The starting design is a 64-residue minibinder against a DUF1491 domain-containing protein from Alphaproteobacteria.

Target sequence: MTEERLPTHLWVGAKIRYCDQQAISAMVRHKGERQSGAVILKLDLLDGRCKVLTQARDLDGNLGWMAAFRDGIVSNAEGEEYLARSIKRDPDVWIVEIEHRDGWHPFEGKEI

Starting sequence: QRLRRRAEAFRRDAERYARIFRRAREAAGDGDDGDFNLNNPDFRMILIFYIITLIIYIYLLLKL

Here is the predicted structure of the unmutated complex.
Amino acid sequence: MTEERLPTHLWVGAKIRYCDQQAISAMVRHKGERQSGAVILKLDLLDGRCKVLTQARDLDGNLGWMAAFRDGIVSNAEGEEYLARSIKRDPDVWIVEIEHRDGWHPFEGKEI
Amino acid sequence: QRLRRRAEAFRRDAERYARIFRRAREAAGDGDDGDFNLNNPDFRMILIFYIITLIIYIYLLLKL
């Protein structure tokens, strides 16, 4: 049961709807492969900075999140460059942006 | 069956990483080697994850 994987487009859609219900801006910046595309989150802190999280799997096989940048928070320009590079190397990836001053996001999984 | 599902998850990860590296190699053949460079932190991190993923996948296959 817990091993059954939602198609990515449904998982992302559900989380965007959840953000909308909470009056939190969330959007798909890039649509990837519908069934199994990986997800990258851009968490816009609303002050010219962002945090970028990539999907990562722990040793037990559970999905979680890893910061793309060593320092965690970077300028929006640095974040956008990373996103552009990510799309180039893997066009199947989804990019979801969430705007929240605390860097909150609705996706399950621990930050590694 | 949990072991089999776990192995399948890592297999999918490995296939994704393999596609990323294949695309990077093809771009290098076209003279665009921006992502095919060990000095690039993005590339290094993905390579590390790919190696770890392959090791775990092989380990799980041996346990099946």

The binder sits on the target with two helices and the loop between them. On helix 1, A9, F10 and D13 gather around target R57, while R16, R19, I20 and R23 meet the target's R89 to D92 stretch. Loop residue D32 pairs with target K88. On helix 2, D42 forms salt bridges with target R85 and R89, F49 lies against target A56 and M66, and I56 reaches target L59.

All structures and changes in binding here come from computation, not experiment. Each design is compared with the parent sequence, the best so far, and substitutions always refer to the binder.

## R16F

Problem: What happens when R16F puts an aromatic ring on helix 1?

Solution: The substitution is predicted to be strongly deleterious. R16 rests against target A38 and pairs with target D90, whereas the new design cannot be placed reliably. Phenylalanine cannot form that salt bridge, a likely cause.

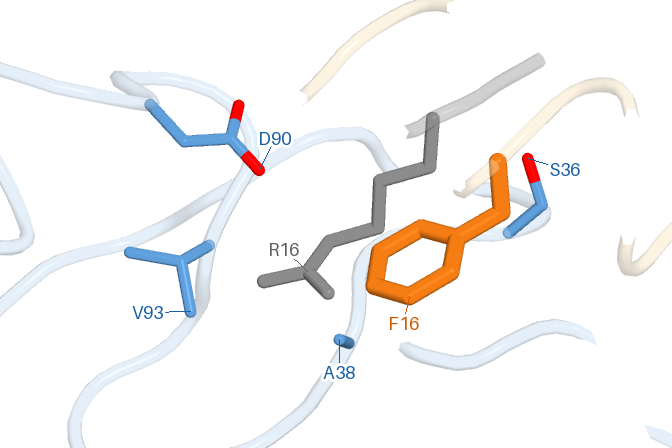
R16F is shown near target A38 and D90, with the old side chain gray, the new one orange and target residues blue. These views use one predicted model apiece and draw its polar contacts as dashes; a bond that most other predictions lack is treated as absent in the text.

## R5Q+I20V

Problem: How does helix 1 take R5Q+I20V?

Solution: This design is inferior by the score. Position 5 only grazes the target either way. The smaller V20 still meets target R89 and D90, but binder R16 loses its salt bridge to D90. That loss may matter, though neither substitution is isolated.

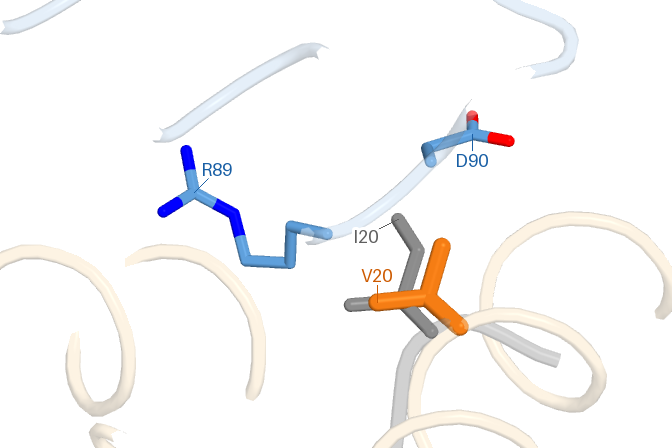
I20V is shown beside target R89 and D90.

## R5F+A9M+I56Y

Problem: What does R5F+A9M+I56Y do across the two helices?

Solution: By the score it is far inferior, and no dependable pose emerges. In the parent sequence, binder R5 skims target E3, A9 sits against target R57 and I56 against target L59. Crowding at position 9 or 56 is one possible explanation.

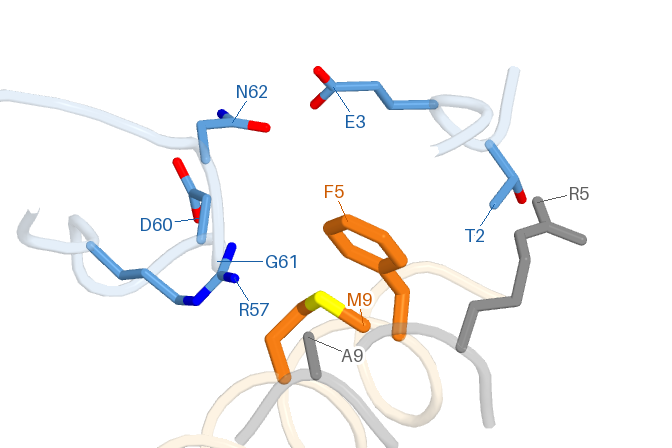
R5F and A9M appear with target E3, R57 and D60.

## R16V+R23V

Problem: What comes of replacing two helix 1 arginines with R16V+R23V?

Solution: The pair is predicted to be strongly deleterious. R16 pairs with target D90 and R23 lies on target P91, but with valines the binder has no reliable placement. As with R16F, losing the charge opposite D90 may contribute.

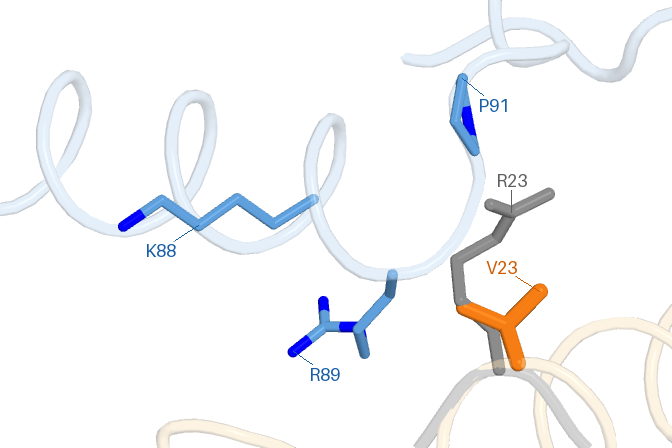
R23V is shown near target K88, R89 and P91.

## A9G+F49L

Problem: How does A9G+F49L, which shrinks one residue on each helix, fare?

Solution: It is superior by the score and becomes the parent sequence. Where A9 rests against target R57, G9 makes a backbone hydrogen bond to it, perhaps because removing the methyl group allows a closer approach. L49 keeps the nonpolar contact with target M66 and gives up A56. Either substitution could account for the gain.

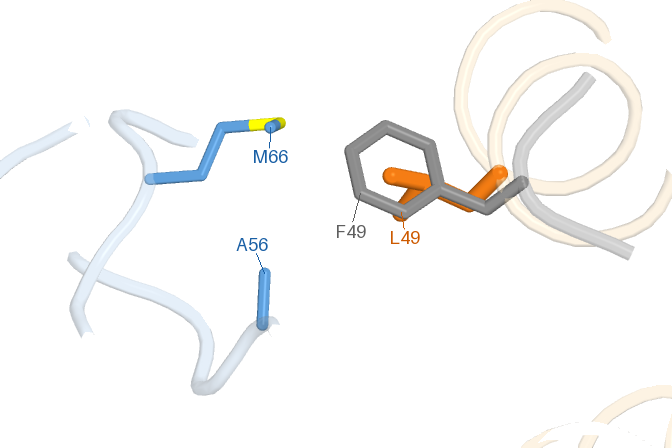
F49L is shown with target A56 and M66.

## D42T

Problem: What if D42T removes a charge from helix 2?

Solution: The change is predicted to be neutral, so the parent sequence stays. T42 keeps the contact with target Y82 but loses the salt bridges to target R85 and R89. Binder D35 takes over both, which may compensate.

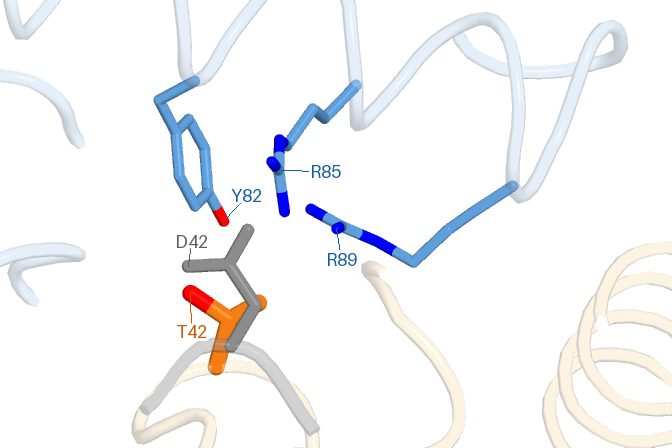
D42T appears with target Y82, R85 and R89.

## D42E

Problem: What if D42E lengthens that acid instead?

Solution: This is predicted to be beneficial and is carried forward. E42 retains target Y82 and both salt bridges, though it no longer lies against target R89. Binder F36 now does, and binder D32 gains a backbone hydrogen bond to target K88. The extra reach may leave room for the loop to settle.

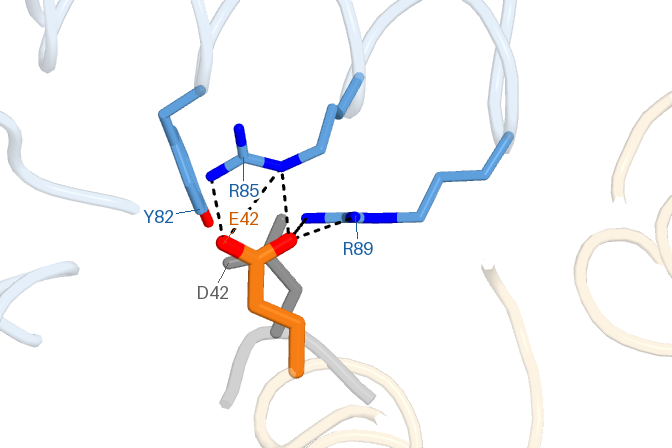
D42E is shown beside target Y82, R85 and R89.

## I20R

Problem: How does I20R, a new charge on helix 1, affect the design?

Solution: The result is far inferior by the score. I20 nestles against target R89 and D90, while the arginine variant finds no trustworthy pose. A long, positive side chain probably fits poorly beside R89.

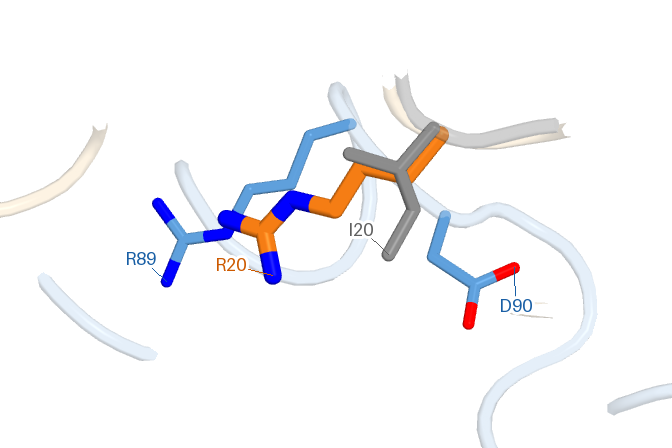
I20R, laid onto the earlier design's pose, is shown with target R89 and D90.

## D13E

Problem: What does lengthening a helix 1 acid with D13E do?

Solution: It is predicted to be strongly deleterious. E13 still touches and pairs with target R57, but binder D32 loses its hydrogen bond to target K88, and binder I56 leaves target L59. Accommodating the longer side chain may shift the whole binder.

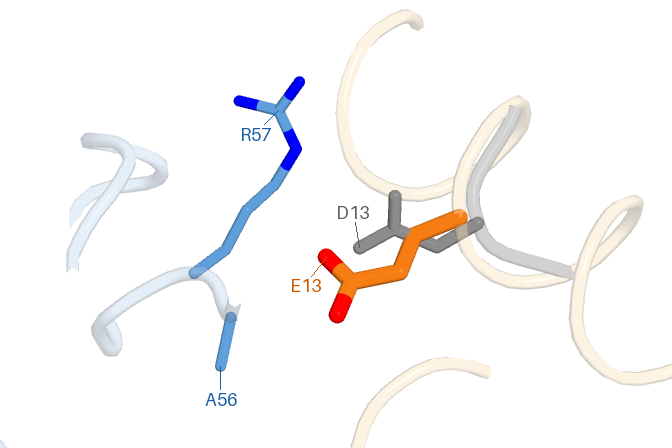
D13E appears with target A56 and R57.

## E42K

Problem: What follows when E42K reverses a charge on helix 2?

Solution: By the score, the design is far inferior. K42 touches target F69 and Y82 and hydrogen bonds to the backbone of target A68, but the salt bridges to target R85 and R89 vanish, as does binder D32's bond to target K88. The two arginines probably repel lysine.

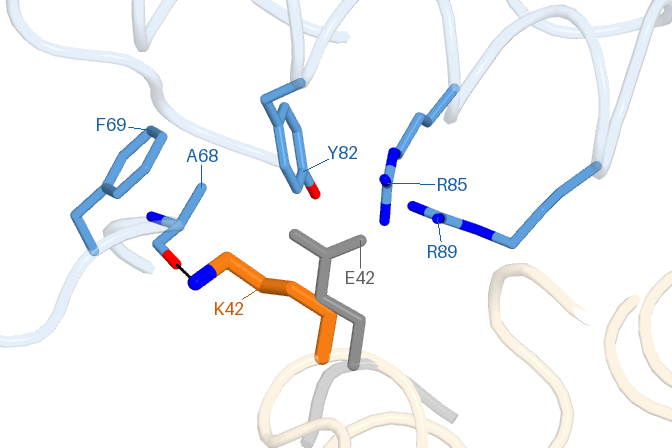
E42K is shown among target A68, F69, Y82, R85 and R89.

## D32E+I48S+T53S

Problem: What is the effect of D32E+I48S+T53S, in the loop and helix 2?

Solution: The design is superior by the score and becomes the parent sequence. E32 only brushes target K88, without the former hydrogen bond, and positions 48 and 53 have no lasting target contact before or after. Elsewhere, binder D33 gains a salt bridge to target R89 and binder M45 meets target M66, while binder R19 and I46 release target D92 and R89, respectively. The benefit seems indirect and cannot be assigned to one substitution.

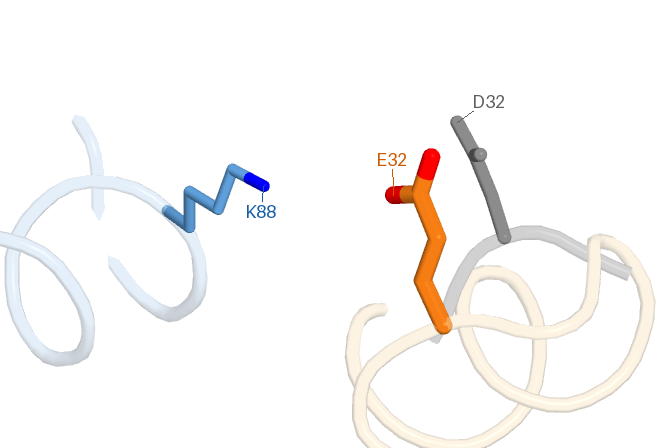
D32E is shown near target K88.

## R23Y+M45L

Problem: How does R23Y+M45L, one substitution per helix, compare?

Solution: It is predicted to be deleterious. Y23 keeps target P91 and adds R89, while L45 keeps target M66 but loses A68. Methionine's reach may matter, although binder R6 and R19 also gain interactions, so the contacts give no clear explanation.

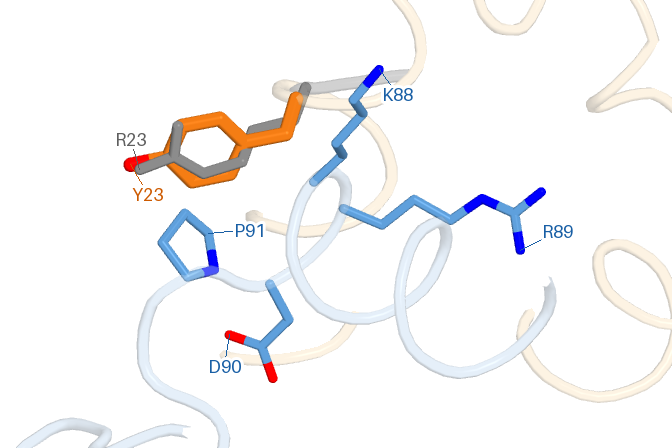
R23Y appears with target R89 and P91.

## R6Y+D33A

Problem: What does R6Y+D33A do in helix 1 and the loop?

Solution: The pair is inferior by the score. Y6 moves a hydrogen bond from the backbone of target D60 to that of L59, and lies against target D60 and G61. A33 loses the salt bridge to target R89, and binder F10 and I56 leave target L59. These losses plausibly outweigh the new contacts.

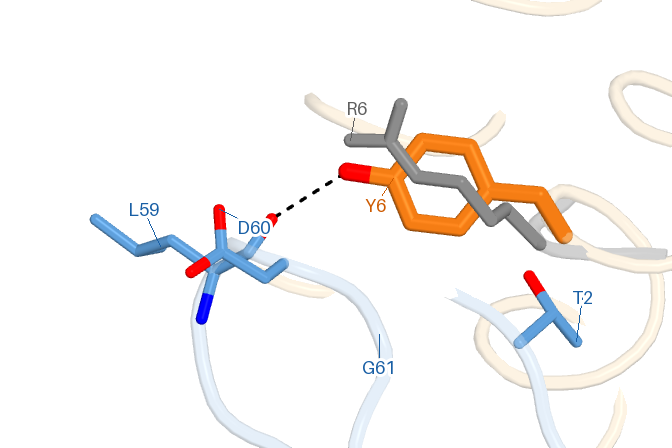
R6Y is shown beside target L59, D60 and G61.

## R6E+N40Y

Problem: And how does R6E+N40Y fare in those same segments?

Solution: It is predicted to be strongly deleterious. E6 loses the hydrogen bond to target D60's backbone and may be repelled by that acid. Y40 rests on target R85, where N40 only skims target R89. Despite some added contacts, binder G9, F10 and D33 lose their respective links to target R57, L59 and R89.

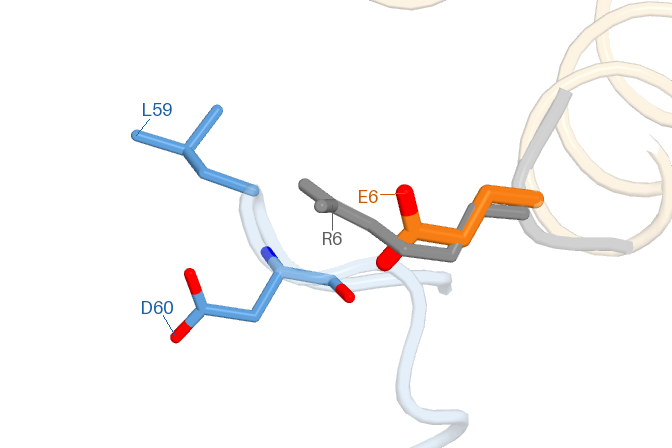
R6E is shown near target L59 and D60.

## R12K

Problem: What happens when R12K exchanges basic residues on helix 1?

Solution: The design is level by the score and is not kept. K12 has no lasting target contact, ending R12's close approach to target R5. The binder's own R5 now nears that arginine, so one repulsion may replace another.

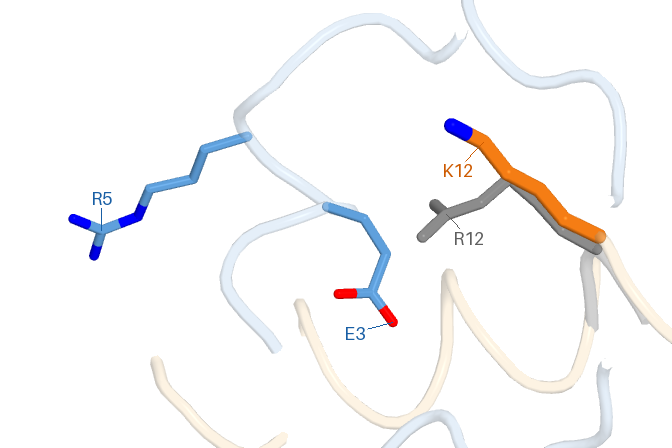
R12K appears with target E3 and R5.

## R5V+I20V+D33W

Problem: What comes of R5V+I20V+D33W, in helix 1 and the loop?

Solution: Together they are predicted to be deleterious. Position 5 stays off the interface, V20 keeps target R89 but loses D90, and W33 lies against target K88 and R89 with no salt bridge. Contacts gained by binder R19, E32 and E42 apparently do not compensate.

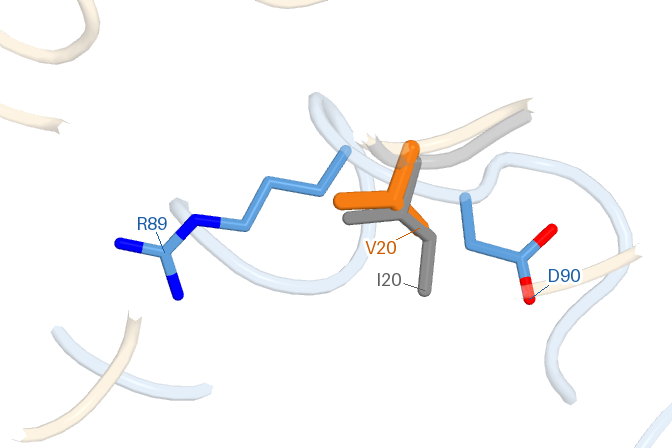
I20V is shown with target R89 and D90.

## E42Y+L49Y

Problem: How does helix 2 take the two tyrosines of E42Y+L49Y?

Solution: This design is far inferior by the score. Y42 spreads over target Y82, R85, S86 and R89, and Y49 adds target A56 to M66. However, position 42's salt bridges disappear, binder D33 and F36 release target R89, and binder D13 no longer rests on target R57. Added bulk seems a poor exchange for charge pairing.

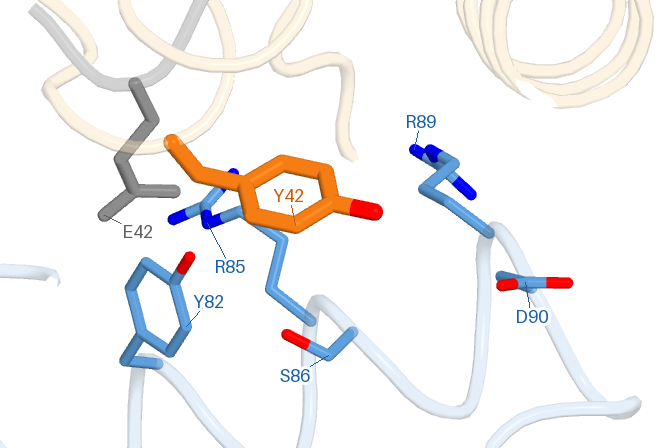
E42Y is shown among target Y82, R85, S86 and R89.

## E42W

Problem: What does a lone aromatic substitution, E42W, do?

Solution: It is predicted to be deleterious. W42 covers target Y82, R85, S86 and R89, hydrogen bonding to S86, but forfeits both salt bridges. Binder D35 takes them over, as with D42T, yet binder R16 leaves target A38 and binder F36 leaves target R89. The large ring may disturb the surrounding fit.

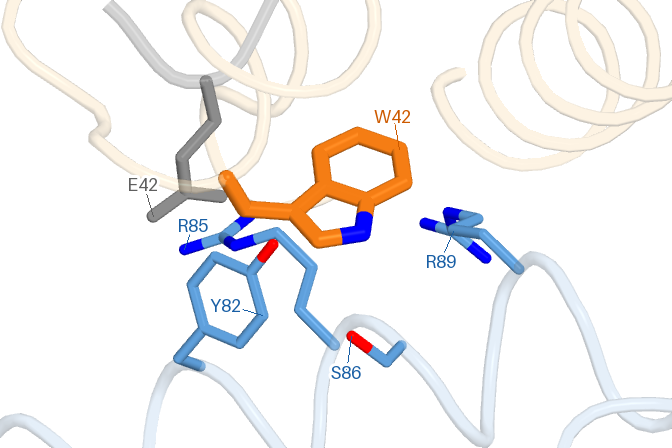
E42W appears with target Y82, R85, S86 and R89.

## F10Y

Problem: What does the hydroxyl of F10Y do on helix 1?

Solution: It is predicted to be neutral, and the parent sequence stays. Y10 remains against target R57 and G61 and hydrogen bonds to the target backbone at D58, L59 and G61. Both it and binder I56 lose their packing against L59, which may offset those bonds.

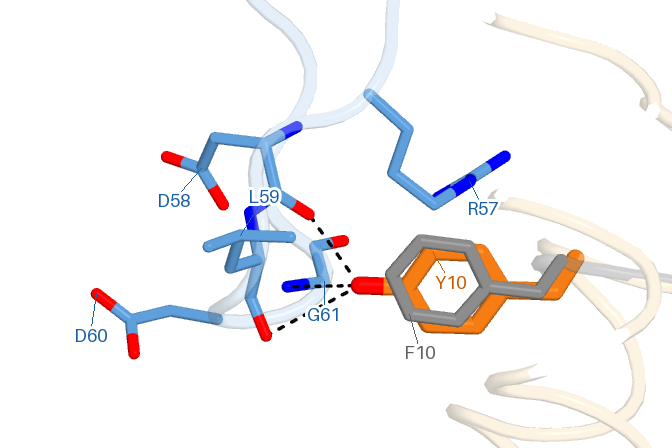
F10Y is shown beside target R57, D58, L59 and G61.

## What the target asks of a binder

The best design carries A9G+D32E+D42E+I48S+F49L+T53S. It is far superior to the start by the score, and its interface is predicted with confidence.

Final sequence: QRLRRRAEGFRRDAERYARIFRRAREAAGDGEDGDFNLNNPEFRMILSLYIISLIIYIYLLLKL

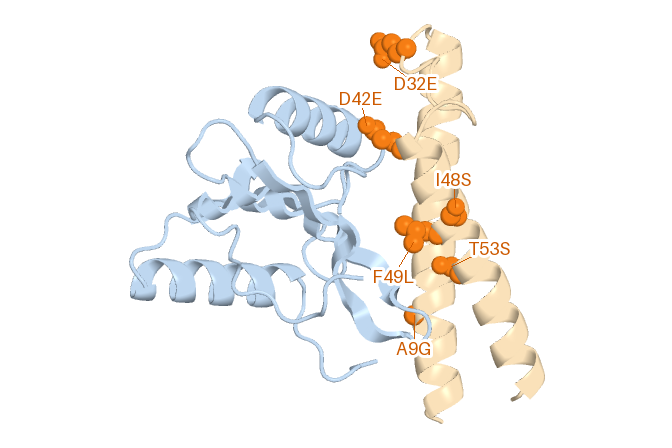
The whole final complex is shown with the target pale blue, the binder pale orange and side chains that differ from the start as orange spheres.

The predictions favor complementary charges at the right reach: binder D13 opposite target R57, binder R16 opposite target D90, and binder E42 opposite target R85 and R89, with binder D33 also pairing with R89. The two acids are not interchangeable, since aspartate is preferred at position 13 and glutamate at 42.

Around these pairs, the favored design has compact or nonpolar residues. Its G9 offers backbone to target R57, I20 rests on target R89 and D90, F36 on target R89, M45 and L49 on target M66, and I56 on target L59. Position 10 accepts phenylalanine or tyrosine. Much of this evidence comes from combined substitutions, and F36 is never varied, so individual preferences are less certain.

The predictions argue against replacing binder R16 with a nonpolar residue, placing a positive charge at position 20 or 42, lengthening D13, or trading E42's salt bridges for a large ring, even one that touches more of the target.